Our starting design is a 68-residue minibinder that lays two helices against a mostly helical surface of its target, a GAF domain-containing protein.

Here is the binder: SVEERIGEFIRKNNRRFLRKAARIALDNKAKGLTDDEVVEIMLKELPAFNKRLAKAVKAKRAELEAAS

And here is the target: MEKAVDVWLEQAEARIAEGGRITETDLRTLADMLRGRQQHLLYVWADSDHVESGVISWNYFGPFSSEYRFDPKNECPYKNVKTAMADGWRIVSFPAVEYPLHNAHTQLGHQFILERFFSPGEGLPITPHGARKPEVAG

A model of the two together, with the target as the first chain:
Amino acid sequence: MEKAVDVWLEQAEARIAEGGRITETDLRTLADMLRGRQQHLLYVWADSDHVESGVISWNYFGPFSSEYRFDPKNECPYKNVKTAMADGWRIVSFPAVEYPLHNAHTQLGHQFILERFFSPGEGLPITPHGARKPEVAG
Amino acid sequence: SVEERIGEFIRKNNRRFLRKAARIALDNKAKGLTDDEVVEIMLKELPAFNKRLAKAVKAKRAELEAAS
Repeated sequence: MEKAVDVWLEQAEARIAEGGRITETDLRTLADMLRGRQQHLLYVWADSDHVESGVISWNYFGPFSSEYRFDPKNECPYKNVKTAMADGWRIVSFPAVEYPLHNAHTQLGHQFILERFFSPGEGLPITPHGARKPEVAG
Repeated sequence: SVEERIGEFIRKNNRRFLRKAARIALDNKAKGLTDDEVVEIMLKELPAFNKRLAKAVKAKRAELEAAS
């Protein structure tokens, strides 16, 4: 809680340091940061409806990007859905159990949606492919 | 310079308000108010603060220019 306030203060001061005014957005950001753990979403399209199936495609969505940003050039950080679960992600949407329909020629793979909650300022467990080590800015 | 001192004055007052807003938010969250309710409380304070700061900046600038 106190760490979230410090993060918010630094961000707000940076935005207004150039002679700006405090805005409604600044105050709404504070409320968002005090909401506690924030939902992050991981979309995985897999070869089958089994959690050990290989990942065909993926996407990641966070409520903010202060420590981690989506980079479409990055490979999925997890070998499969099971590995993501082991890293603290929870499945919130499974691929539909479908009666076999063999006349469809466009397949996106079997979609899983996973969530994990992070506190503001908590380090993300996912590092982008090729991500550099964090360094202390001077 | 007068502009540097005015900038510092604005930053000091903005920082004080931001800290007050954070305290208000923490206290009211502890009381169980929703995020929207907490924001509404803080938003009631914001226009008055900005208006007072604008007046205070005018007064501070006049003071600094008279002292030069």

The binder's first helix runs along target residues including W8, L9, I16 and I22. Its second covers the target's L27 and L30 and reaches R35. The structures are computed, and so is every judgment of whether a mutation strengthens, weakens or maintains binding; nothing here is measured. Each mutant is made from the best design so far, which we'll call the working design, and compared with it.

We begin in the second helix with F49I, and computed binding goes down. The phenylalanine only grazes the target's I22, and the mutant has no reliable pose, so the contacts don't explain the drop. We keep F49.

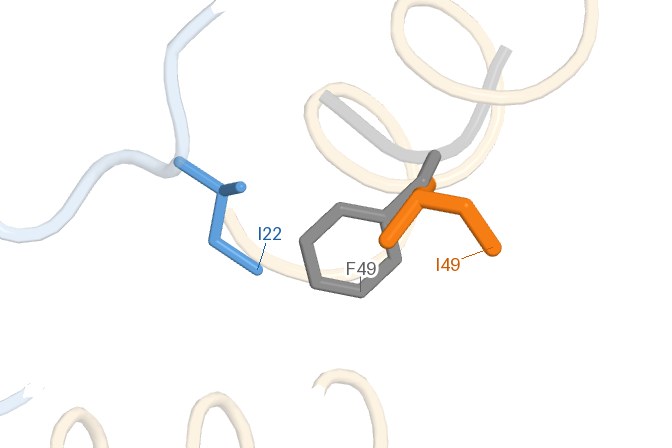
F49I beside target I22, with the old side chain gray, the new one orange and the target blue. Here and below, any dashes link polar atoms that lie close in one sampled model; the description keeps to bonds found in a majority of the models.

A turn away, L46F gives weaker predicted binding. The leucine rests against target I22, T23 and L27. The mutant can't be placed confidently, but a rigid ring may fit that spot poorly. L46 stays.

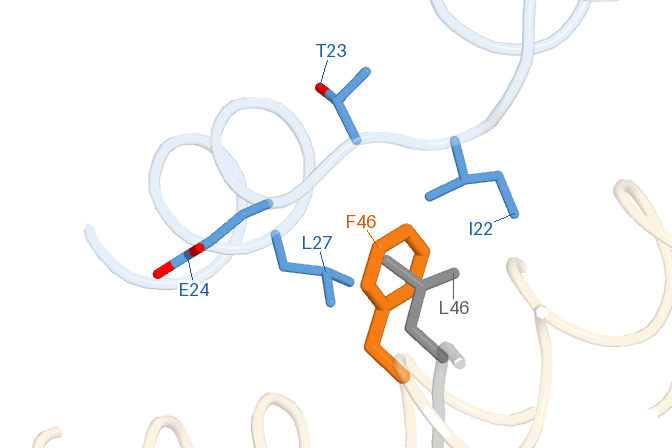
L46F with target I22, T23, E24 and L27.

With the same swap one turn earlier, L43F, computed binding also goes down. This leucine lies on target E24 and L27. Without a dependable pose, we can only suspect that the ring is too bulky. We leave L43 alone.

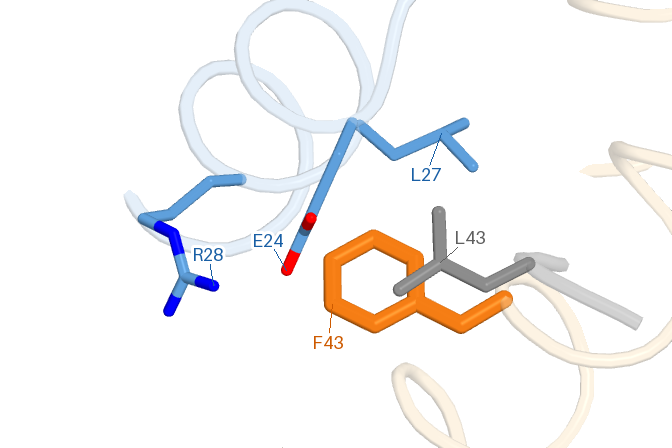
L43F with target E24, L27 and R28.

Now take L18A, in the first helix. Predicted binding is far stronger. Leucine touches target W8, A12, I16 and I22, while alanine reaches only I22. The binder's K29 and V39 lose some packing, but its R11 now meets target I16, and its N14 hydrogen-bonds to the backbone of target I22. Plausibly, leucine props the helix away and alanine lets it settle. This becomes the working design.

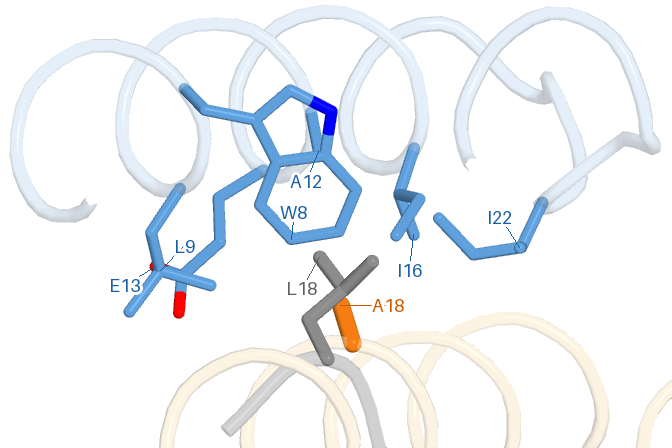
L18A facing target W8, A12, I16 and I22.

Back in the second helix, L46G sends computed binding sharply down. Here the leucine covers target T23, E24 and L27. No trustworthy pose emerges, but glycine presumably gives up that packing and may loosen the helix. We keep leucine.

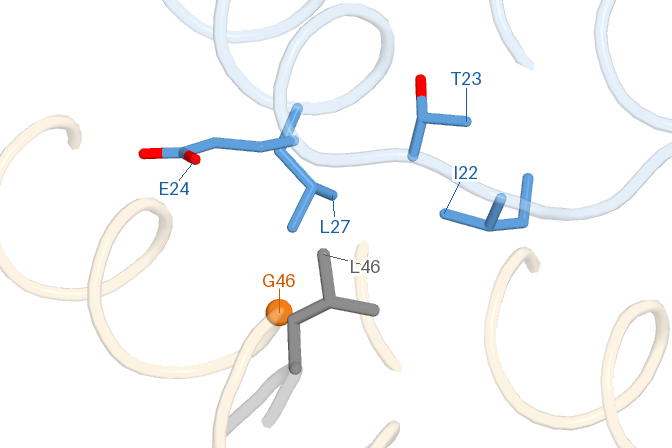
L46G near target I22, T23, E24 and L27.

What about R19T, in the first helix? Predicted binding is about the same. Arginine packs against target L9 and forms a salt bridge with target E13, whereas threonine just brushes L9. The binder's R15 takes over the bridge, which may compensate. R19 remains.

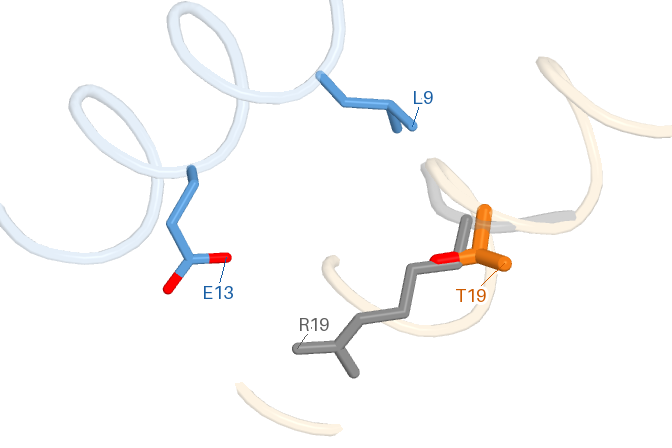
R19T beside target L9 and E13.

Next comes N14L, and predicted binding is much weaker. Asparagine sits against target I16 and R21 while bonding to the backbone of I22, in a target loop. The mutant's pose is uncertain, but a leucine side chain cannot make that hydrogen bond, a likely reason for the loss. We set it aside.

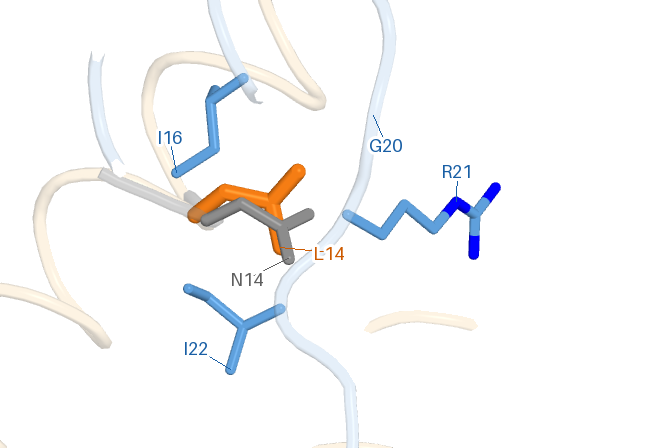
N14L laid onto the earlier design's pose, near target I16, R21 and I22.

Here are two mutations together, N14Q and V39L. Computed binding goes up. Glutamine, also an amide, preserves asparagine's packing and backbone bond. In the second helix, valine touches only target A31, while leucine also reaches L27 and R28. That broader coverage may help, though we can't separate the two effects. Both mutations enter the working design.

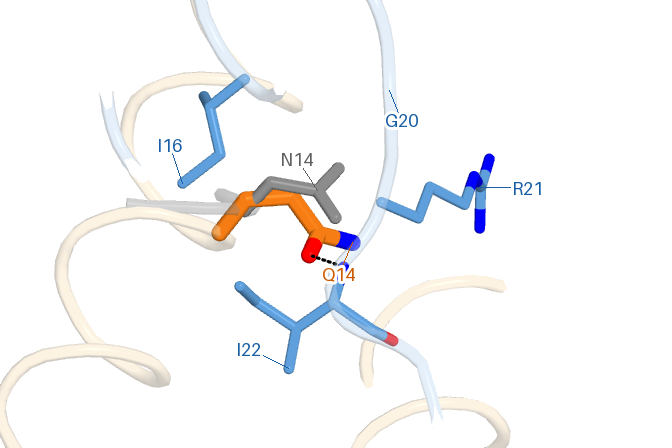
N14Q with target I16, G20, R21 and I22.

With K29V, late in the first helix, computed binding holds steady. Lysine's contact with target M1 gives way to valine's with target L34, apparently an even trade. We stay with lysine.

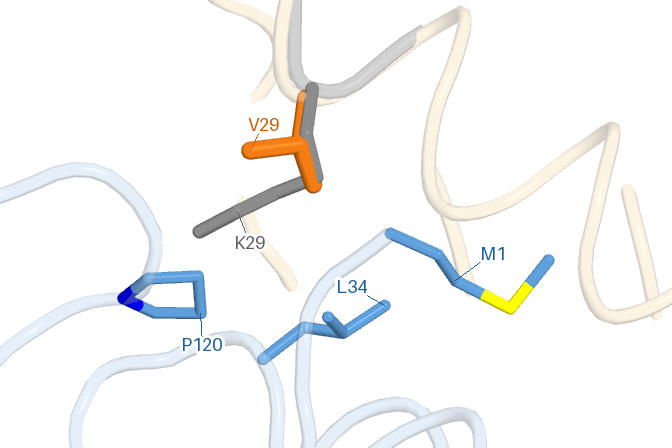
K29V near target M1, L34 and P120.

L39R makes predicted binding weaker. Arginine still touches target R28 and A31, but loses leucine's contact with L27 and brings a positive charge close to R28. Repulsion and poorer packing could both contribute, and L39 is retained.

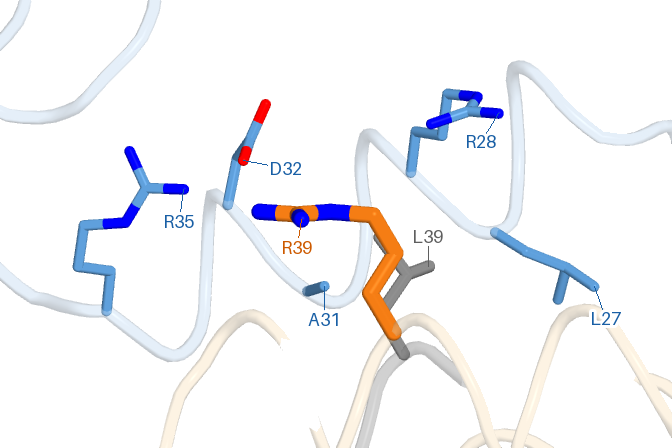
L39R among target L27, R28, A31 and D32.

Now we pair A22Y with L46W, one in each helix, and computed binding goes down. Alanine touches target L9; tyrosine adds V5 and D6, hydrogen-bonding to the latter. Tryptophan keeps leucine's partners and bonds to the backbone of target I22. These added contacts don't explain the decline. Fitting in large rings may carry a cost, but we can't blame either alone, and neither is kept.

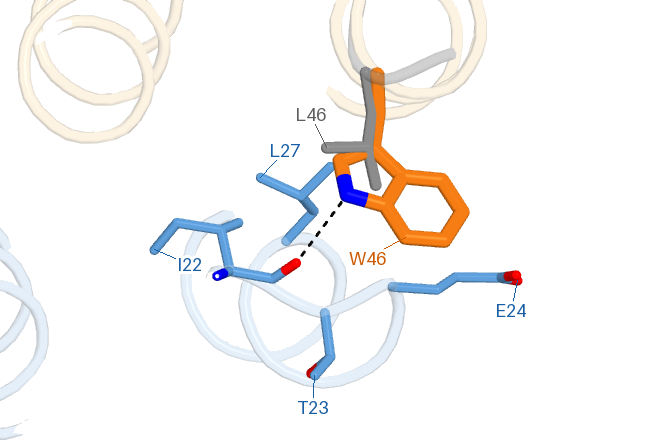
L46W against target I22, T23, E24 and L27.

For A18V, predicted binding is weaker. Alanine in the working design touches target W8 and I22, and valine adds L9, A12 and I16. As with leucine here, touching more of the target goes with a poorer result, which suggests there is little room. Alanine stays.

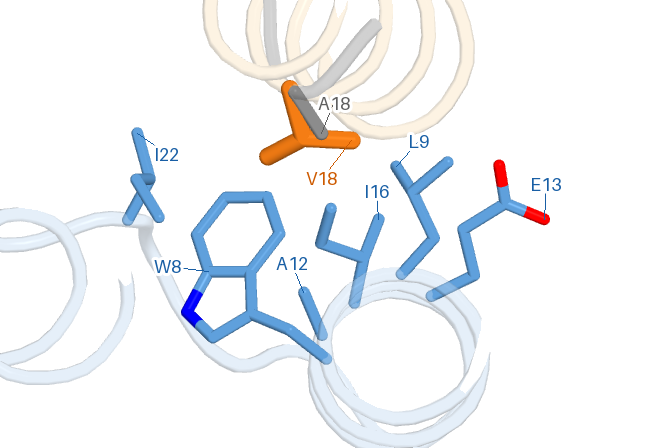
A18V facing target W8, L9, A12, I16 and I22.

Combine Q14Y with L43S, and computed binding goes a long way down. Tyrosine still packs by the target loop, but exchanges glutamine's bond to the I22 backbone for one to R21. Serine hardly reaches target E24 and L27, where leucine packs. Either change could be costly, and we drop both.

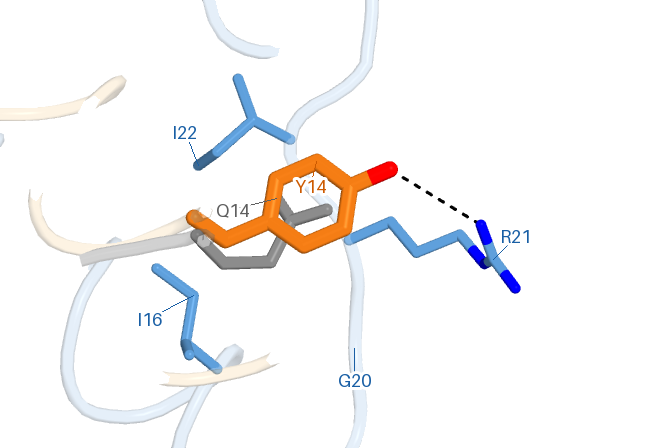
Q14Y beside target I16, G20, R21 and I22.

Early in the second helix we have D35A, and predicted binding is stronger. Aspartate packs against target R35 and forms a salt bridge with it; alanine keeps only the packing. The binder's D36 also pairs with R35, so the lost bridge may be dispensable, and alanine may ease repulsion between neighboring acids. Elsewhere, binder R19 replaces R15 in the bridge to target E13, and binder A25 gains target L34. We carry D35A forward.

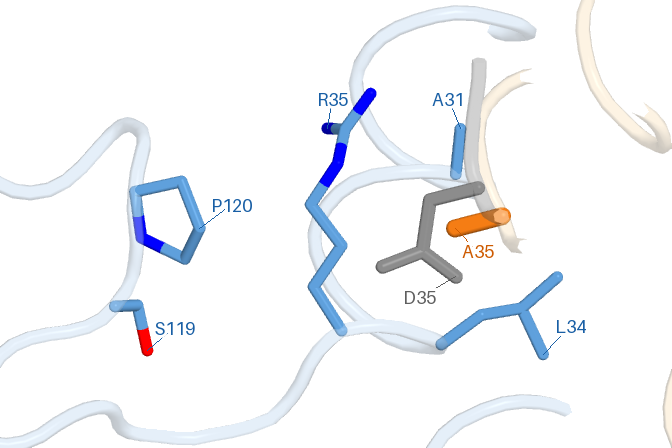
D35A near target A31, L34 and R35.

With A18E, computed binding goes down steeply. Alanine faces the target's nonpolar W8 and I22. We have no reliable pose for the mutant, but glutamate would probably force both bulk and charge into that tight space. We keep A18.

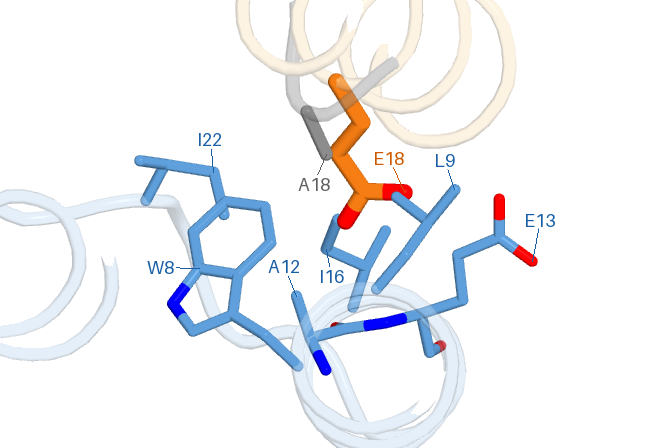
A18E laid onto the earlier design's pose, facing target W8, A12, E13 and I22.

K29Y leaves predicted binding essentially unchanged. Tyrosine keeps lysine's contact with target M1, adds L34 and F64, and hydrogen-bonds to Q38 and the L34 backbone. Meanwhile, binder A18 loses touch with target W8. With valine also neutral, position 29 seems tolerant. The working design keeps K29.

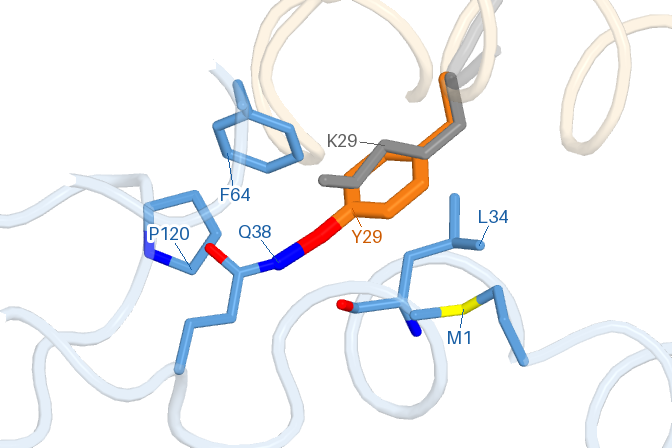
K29Y with the old binder laid onto the new pose, near target M1, L34, Q38 and F64.

So the best design overall carries N14Q, L18A, D35A and V39L, and its predicted binding is far stronger than the starting design's.

Its sequence is: SVEERIGEFIRKNQRRFARKAARIALDNKAKGLTADEVLEIMLKELPAFNKRLAKAVKAKRAELEAAS

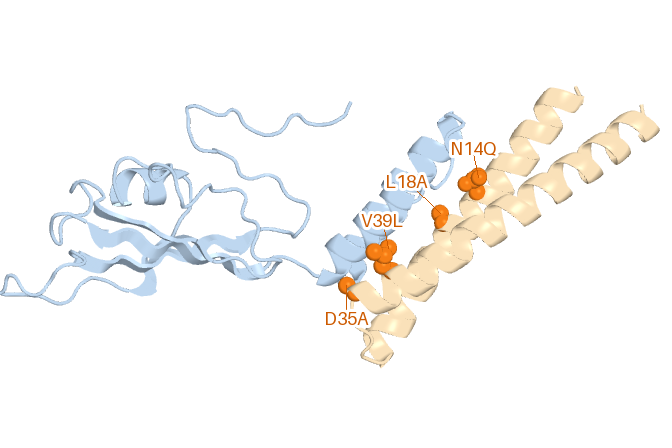
The whole final complex, with the target pale blue, the binder pale orange and side chains that differ from the start as orange spheres.

What does this target want from a binder? In the first helix, the predictions favor a very small side chain at 18, facing target W8 and I22, and an amide at 14 that can hydrogen-bond to the I22 backbone. In the second, they favor leucines at 39, 43 and 46 around target L27, remembering that L39 arrives together with Q14. They prefer phenylalanine to isoleucine at 49, and alanine to aspartate at 35, with binder D36 there to pair with target R35. Positions 19 and 29 tolerate the substitutions tried.

They argue against bulk or negative charge at 18, losing the backbone bond at 14, positive charge at 39, aromatic rings at 43 or 46, and glycine at 46. On this surface, predicted binding seems to depend more on how well a side chain fits than on how much of the target it touches.